Mutating a helical minibinder against a cobalamin-dependent protein

The binder covers a largely hydrophobic helical face of its target, a cobalamin-dependent protein, of which the sequence here may be a single domain. Aromatic and aliphatic side chains run along this face, with a polar loop at one end and charged residues at the other. All structures and binding outcomes described here come from computation, and none is a measurement.

Target sequence: MRRGLRTSRRPAAAGGLDVVLATIASDSHTWNLIFLELLLREWGHRVVNLGPCVPDALLRGECQARRPDLVVISTVNGHGADEGARLARTLRAAPGLGTVPLVIGGKLGTGQEDPLVSARNLVDAGFSAVFGHDNGGMARFRRFVDRVGAGARC

Starting binder, 88 residues: ESERSFSLRRILLKLLERLEKEIEKQRPEMSKEQYEAQMKFVKKLQKKVRKNKSISRKSRREMRRKLSKFYPIQGLEELFDFFLDFLN

Structure prediction before any mutation:
């Protein structure tokens, strides 16, 4: 007998979100994900960390099965702008995933790309927000996550 | 503000605790010297985080040289660089 219900949320006091956390398929980094998992849990959320090297199709299937409140992509290998856009288009085309809050952050390019163009392309592909590795990105991320939690009051 | 800063230090310490657990899991694969060096490295980072102290440029170079000789825990150099961003 399993100890508890894996799908159970803590809806009462915290109003926490169910979050799916992953990288892009080409990124094998892990400690950025562990940091974000701990941070999101400290903020009161429930996190499923899919780990490194997550293929787009696997992410889609996990999101369809889990129906998270928020999907967070963290990548630091410099391919986030290109691979992220393909990932977002894949998710947004999938049944049930057209409107789920979806964000990407980290080191998204190699420094050769215009960060504003990259962010615009990612939003056009379907990301709800883009968080680069700049000052203030963590605070903006916190506020975004808080807004997702508050949006259910409408 | 104050909540954010306090929470960040706690998270960084939890991250280092996770690294300690990984080192302990890999202990049978390590020499005594490798284990002691890696635990000393973690303790040094924990102390810096608890004291909110920066890591000098000289110390960064010394620690990075030692990282290449540690038992290969995936992403250990990545983790060190990650902490440098927070400790300045």
């Amino acid at each position: 007998m399993r100890r508890g219900l894996r799908t159970s949320r803590r809806p009462a006091a915290a109003g926490g979100l169910d979050v799916v956390l992953a990288t892009i398929a080409s990124d094998s980094h892990t400690w950025n994900l562990i940091f974000l998992e701990l941070l999101l849990r400290e903020w009161g959320h429930r996190v499923v960390n899919l780990g490194p090297c997550v293929p787009d199709a696997l992410l889609r299937g996990e999101c369809q099965a889990r129906r998270p409140d928020l999907v967070v992509i963290s990548t630091v290998n410099g391919h986030g702008a290109d691979e992220g856009a393909r990932l977002a288009r894949t998710l947004r085309a999938a049944p049930g995933l057209g409107t789920v809050p979806l964000v990407i952050g980290g080191k998204l390019g190699t420094g050769q790309e215009d960060p504003l163009v990259s962010a615009r392309n990612l939003v056009d592909a379907g990301f709800s927000a883009v968080f680069g590795h700049d000052n203030g990105g963590m605070a903006r991320f916190r506020r975004f996550v808080d807004r997702v939690g508050a949006g259910a009051r409408c | 503000e104050s909540e954010r800063s306090f929470s960040l230090r706690r998270i960084l310490l939890k991250l280092l605790e996770r690294l300690e657990k990984e080192i302990e899991k890999q202990r049978p694969e390590m020499s005594k010297e490798q284990y002691e060096a890696q635990m000393k490295f973690v303790k040094k980072l924990q102390k810096k985080v608890r004291k909110n102290k920066s890591i000098s440029r000289k110390s960064r170079r010394e620690m990075r040289r030692k990282l290449s000789k540690f038992y290969p825990i995936q992403g250990l150099e990545e983790l060190f660089d990650f902490f440098l961003d927070f400790l300045n």

At the start, the binder's first helix lies along the target's Trp31, Ile34, Phe35, Leu38 and Leu39, and its Arg10 and Lys14 form salt bridges with the target's Glu42. The binder's fourth helix meets Trp31 and Phe35 as well and reaches the target loop around His29. Each design is made from the incumbent, the best design up to that point, and is compared with it.

Design 1. Arginine 4 to proline and isoleucine 11 to alanine together raise predicted affinity. Position 4 lies in a binder loop and only grazes the target with either side chain. In the first helix, Ile11 rests against the target's Phe35, Leu38, Leu39 and Glu42, and Ala11 keeps the three hydrophobic contacts. The binder's Ser7 gains a hydrogen bond to the target's Trp43 and its Lys14 now leans on Leu38, while its Gln74 loses a hydrogen bond to the backbone of the target's Ser28. The smaller side chain may let the helix settle closer, but the two mutations cannot be credited separately. Both are carried forward.

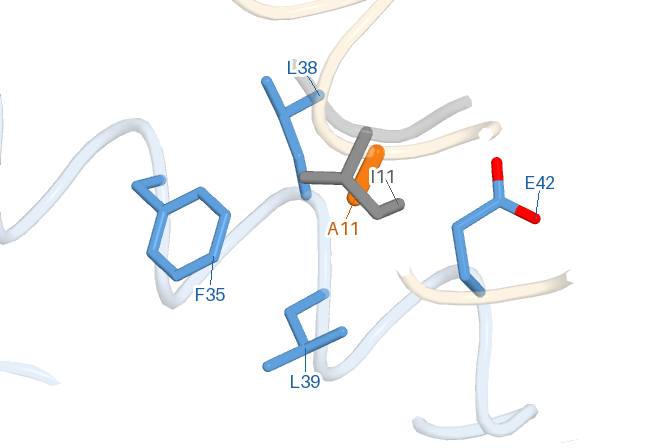
Isoleucine 11 to alanine, with the old side chain in gray, the new one in orange and the target's Phe35, Leu38, Leu39 and Glu42 in blue. Only one of the repeated predictions is pictured each time, with dashes for its possible hydrogen bonds; a bond that most other predictions lack is treated as absent in the text.

Design 2. With phenylalanine 82 to leucine, computed binding goes up. Phe82, in the binder's fourth helix, touches the target's Phe35 in the starting design but has no stable contact in the incumbent. Leu82 restores that contact. A flexible aliphatic side chain probably fits against the target's ring more easily than a second rigid ring does. This design becomes the incumbent.

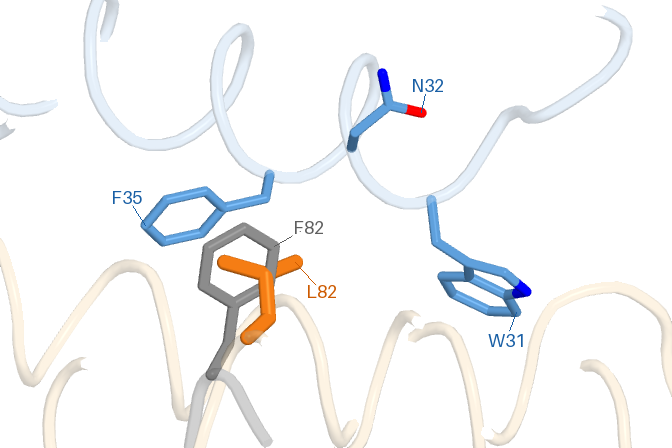
Phenylalanine 82 to leucine, beside the target's Trp31, Asn32 and Phe35.

Design 3. Leucine 15 to phenylalanine, combined with leucine 82 to valine, is predicted to bind far worse. Leu15, in the first helix, sits among the target's Trp31, Ile34, Phe35 and Leu38, whereas Phe15 reaches only the two aromatics. Val82 leaves Phe35 for the target's Met138. The binder also loses the contacts of Gln74 with Trp31, Glu78 with His29 and Phe86 with Phe35, though Ile73 and Glu78 find new partners. Either mutation could disturb the fit around Phe35, and neither is kept.

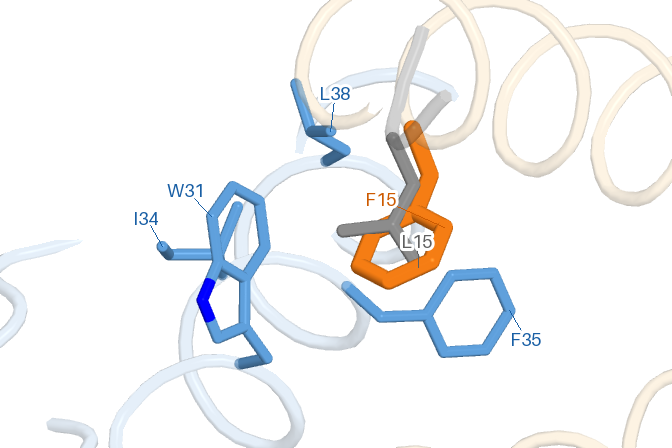
Leucine 15 to phenylalanine, among the target's Trp31, Ile34, Phe35 and Leu38.

Design 4. For lysine 40 to alanine, predicted affinity is lower. The position is in the binder's second helix, and neither side chain makes a lasting contact with the target, so the contacts do not explain the result. Lys40 stays.

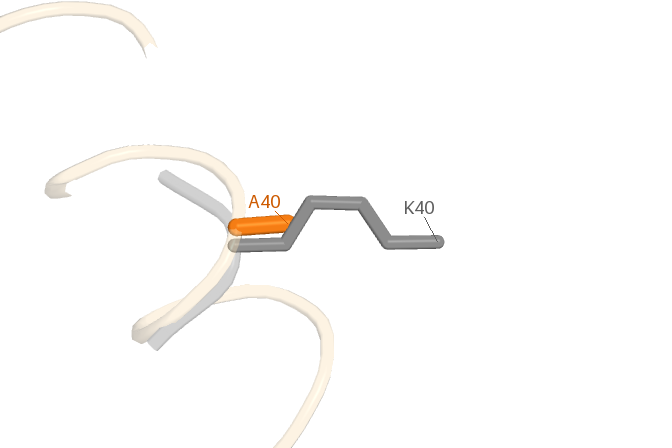
Lysine 40 to alanine, with no target residue near enough to be drawn.

Design 5. Leucine 79 to valine improves predicted binding. Both side chains lie against the target's Trp31 from the fourth helix, so the differences are among the neighbors. The binder's Glu78 gains a hydrogen bond to the backbone of the target's Thr30, and Leu82 picks up the target's Asn32, while Gln74 gives up its backbone hydrogen bond to Trp31. The shorter valine may bring this helix nearer the target loop while still covering the tryptophan. Val79 is carried forward.

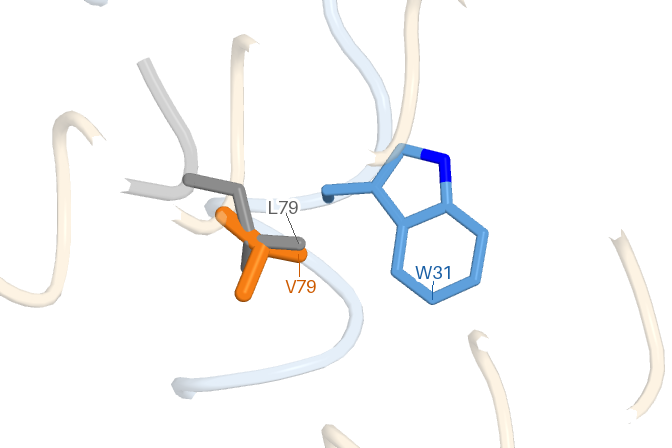
Leucine 79 to valine, next to the target's Trp31.

Design 6. When leucine 15 to isoleucine is paired with leucine 82 to arginine, predicted affinity decreases sharply. In the incumbent, Leu15 fills its hydrophobic site and Leu82 touches the target's Trp31 and Asn32. The variant has no reliably placed complex, so there are no new contacts to read. Isoleucine changes the shape of one packed side chain and arginine puts a charge in place of another, and this design cannot tell those effects apart. The incumbent stands.

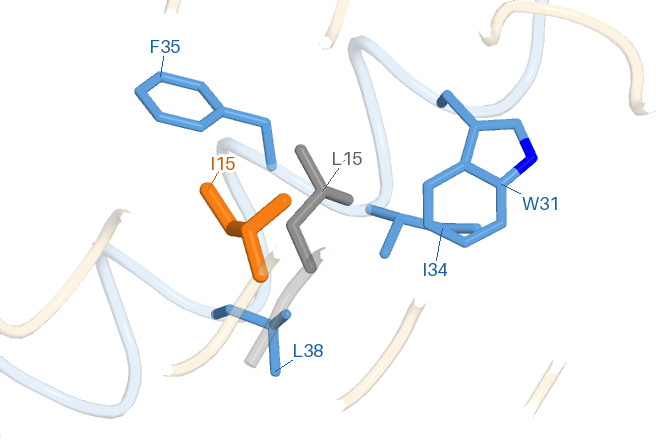
Leucine 15 to isoleucine, with the target's Trp31, Ile34, Phe35 and Leu38.

Design 7. Glutamate 78 to lysine sends computed binding far down. Glu78, in the fourth helix, lies against the target's His29 and Trp31 and hydrogen-bonds to the backbone of Thr30 and Trp31. This is where a target helix begins, and exposed backbone amides at such a site suit a carboxylate. Lysine cannot accept their hydrogen bonds, which plausibly explains why its binding mode is left uncertain. Glu78 is retained.

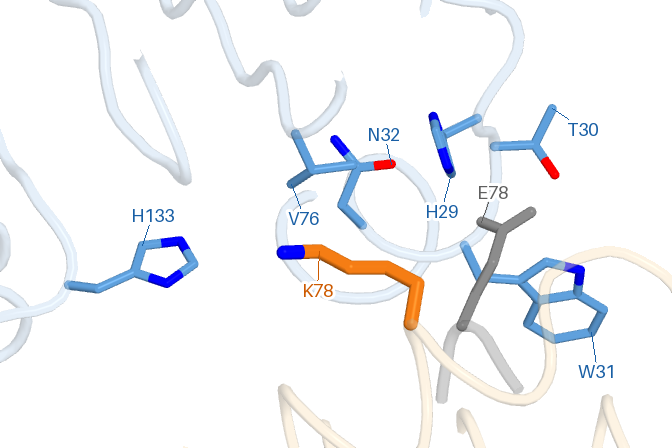
Glutamate 78 to lysine, with the variant laid onto the earlier design's pose near the target's His29, Thr30, Trp31 and Asn32.

Design 8. Lysine 69 to proline together with phenylalanine 86 to leucine leaves predicted binding essentially unchanged. Position 69, in the binder's third helix, has no steady hold on the target before or after. Phe86, in the fourth helix, touches the target's Phe35 and Met138, and Leu86 keeps only Phe35. The binder's Asp85 gains a salt bridge with the target's Lys107, and Leu82 loses Asn32. The mutations could both be neutral or could offset each other. The pair is not adopted.

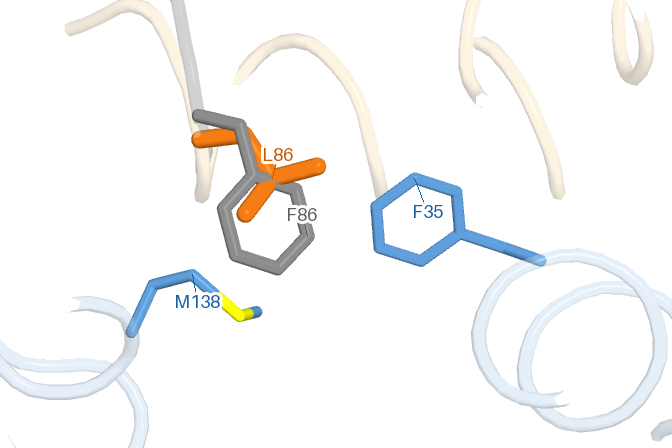
Phenylalanine 86 to leucine, beside the target's Phe35 and Met138.

Design 9. Leucine 19 to proline greatly reduces predicted binding. Leu19 covers part of the target's Trp31 from the first helix, and with proline the binder cannot be placed with confidence. Proline lacks both leucine's reach and the amide hydrogen that a helix needs, so it probably distorts the helix as well as weakening the contact. The mutation is dropped.

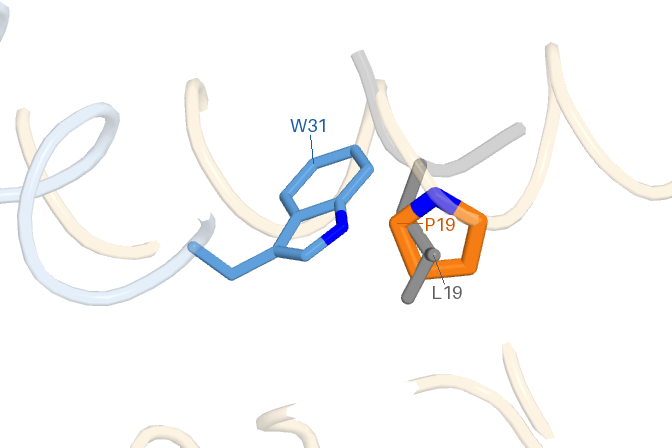
Leucine 19 to proline, with the variant laid onto the earlier design's pose beside the target's Trp31.

Design 10. With phenylalanine 86 to leucine alone, predicted affinity increases. As in design 8, Leu86 holds the target's Phe35 and lets go of Met138, and Leu82 loses Asn32. No new contact accounts for the gain, although leucine may simply fit better against Phe35. The comparison suggests that the helical proline at position 69 canceled this benefit in design 8. Leu86 joins the incumbent.

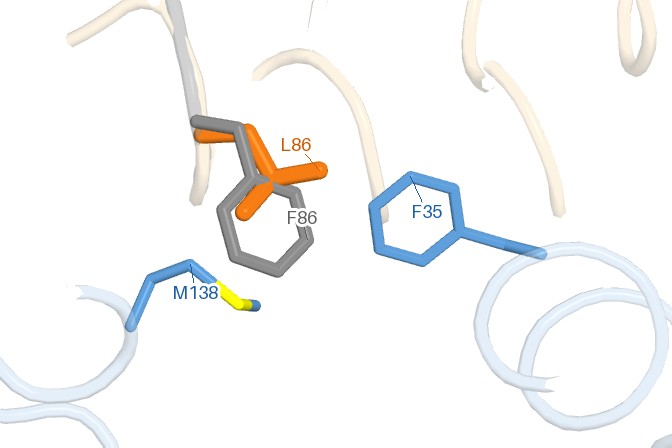
Phenylalanine 86 to leucine as a single mutation, with the target's Phe35 and Met138.

Design 11. After leucine 82 to alanine, predicted affinity is much lower. Leu82 rests on the target's Phe35, but Ala82 makes no stable contact and the binder shifts. Its Leu12 loses Phe35, and its Glu78 loses both His29 and the hydrogen bond to Thr30. New contacts from the binder's Arg18, Ile73 and Gln74 do not compensate. A methyl group seems too short to brace the fourth helix against the target, and Leu82 stays.

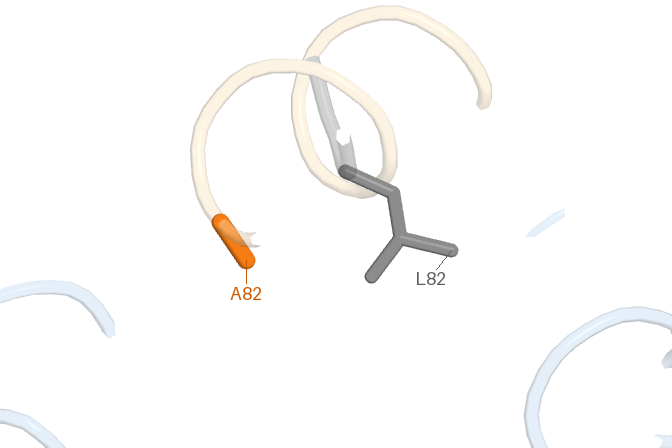
Leucine 82 to alanine, with the old binder laid onto the new pose and no target residue close enough to be drawn.

Design 12. Alanine 11 to aspartate is predicted to bind much worse. Ala11 nestles against the target's Phe35, Leu38 and Leu39, while Asp11 holds none of them. The binder moves, breaking the contacts of its Ser7 with Trp43, Leu8 with Phe35 and Arg10 with Glu42, as its Glu78 and Leu86 find the target's Val76 and Leu39. Burying a carboxylate among hydrophobic side chains is likely costly, especially near the negative Glu42. The incumbent keeps Ala11.

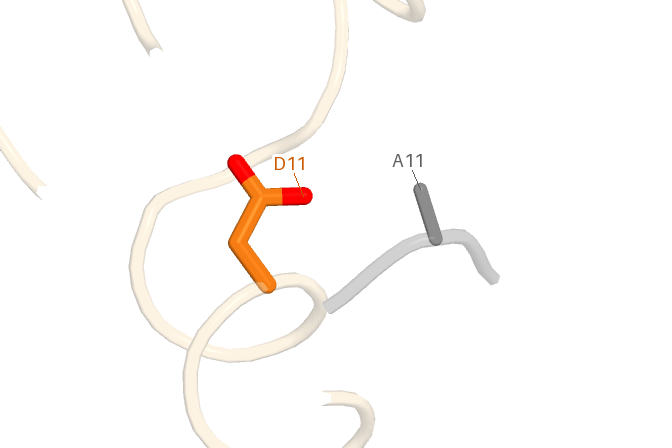
Alanine 11 to aspartate, with the old binder laid onto the new pose and no target residue within drawing range.

Design 13. On its own, leucine 15 to isoleucine lowers predicted affinity steeply. The packing of Leu15 against the target's Trp31, Ile34, Phe35 and Leu38 gives way to a complex with no dependable arrangement. Isoleucine has the same size as leucine but branches next to the backbone, so this site appears to select for shape as well as hydrophobicity. This mutation could therefore have been enough to cause the loss in design 6. It is not kept.

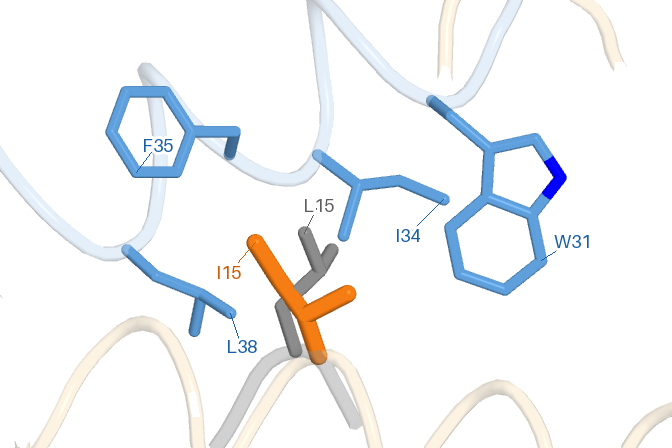
Leucine 15 to isoleucine as a single mutation, among the target's Trp31, Ile34, Phe35 and Leu38.

Design 14. Leucine 82 to tyrosine brings a large drop in computed binding. Where Leu82 meets the target's Phe35, Tyr82 lies against the target's Val76 and hydrogen-bonds to its backbone. The binder's Phe83 takes up contact with Phe35. The new hydrogen bond does not appear to make up for the lost leucine packing, and together with design 2 this suggests that a ring fits the position poorly. The incumbent is unchanged.

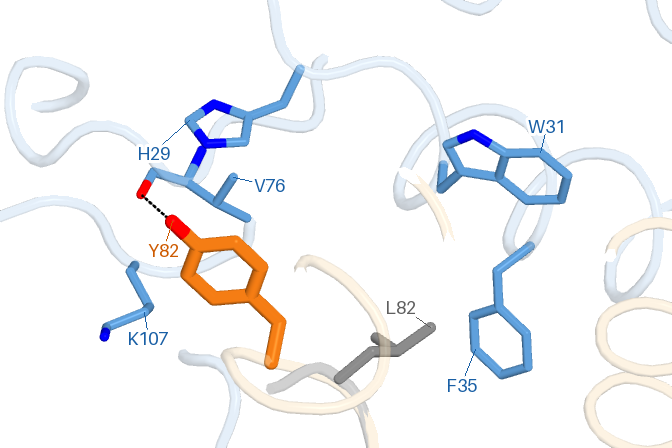
Leucine 82 to tyrosine, with the target's His29, Trp31, Phe35, Val76 and Lys107.

Design 15. For leucine 19 to proline with leucine 86 to tyrosine, predicted binding is greatly reduced. The incumbent's Leu19 touches the target's Trp31 and its Leu86 touches Phe35, but the variant's position on the target is unresolved. Pro19 had the same effect alone in design 9, so little can be learned about Tyr86. Neither mutation goes forward.

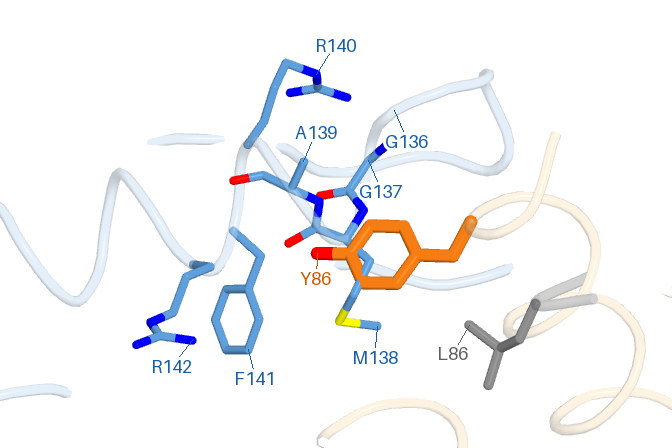
Leucine 86 to tyrosine, with the variant laid onto the earlier design's pose near the target's Gly136 through Arg142.

Design 16. With glutamate 78 to tyrosine, computed binding goes down by a wide margin. Glu78's packing on the target's His29 and Trp31 and its two hydrogen bonds disappear, and Tyr78 lies instead against the target's Val76, Gly106 and His133. In the shifted complex, the binder's Gln74 forms backbone hydrogen bonds with Thr30 and Trp31, but Val79 loses Trp31 and Leu86 loses Phe35. As with lysine, removing the carboxylate seems to release the fourth helix from its anchor. Glu78 remains.

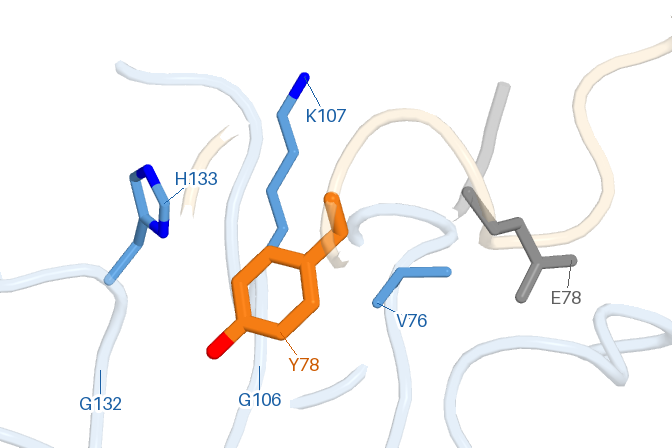
Glutamate 78 to tyrosine, with the old binder laid onto the new pose near the target's Val76, Gly106, Lys107 and His133.

The best design overall is design 10, which differs from the start by Pro4, Ala11, Val79, Leu82 and Leu86. It is predicted to bind far better than the starting binder, and its interface is modeled with confidence.

Final binder: ESEPSFSLRRALLKLLERLEKEIEKQRPEMSKEQYEAQMKFVKKLQKKVRKNKSISRKSRREMRRKLSKFYPIQGLEEVFDLFLDLLN

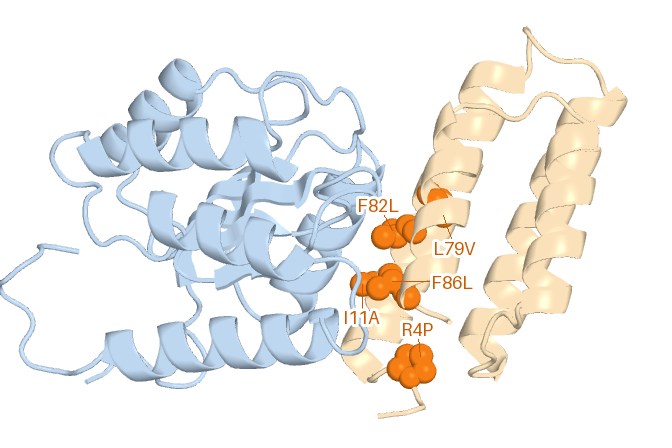
The whole final complex, with the target in pale blue, the binder in pale orange and the side chains that differ from the start as orange spheres.

The predictions favor a binder that surrounds the target's Trp31 and Phe35 with closely fitting aliphatic side chains. On the first helix, position 15 favors leucine, and even isoleucine fails to substitute. Leu19 covers Trp31, and position 11 suits a nonpolar residue, with alanine sufficient. On the fourth helix, valine is preferred to leucine at 79, and leucine to phenylalanine at 82 and 86. Position 82 is the most clearly bounded, since alanine appears too short and aromatic rings too bulky.

At the polar edges, the predictions favor glutamate at binder position 78, bonded to the backbone of the target's Thr30 and Trp31. At the other end, the binder's Arg10 and Lys14 pair with Glu42 and its Ser7 bonds to Trp43, although none of these three is mutated here. The changes to avoid are a negative charge at 11, lysine or tyrosine at 78, and proline within the first helix. Residues away from the interface also deserve care, since replacing Lys40 with alanine lowers predicted affinity.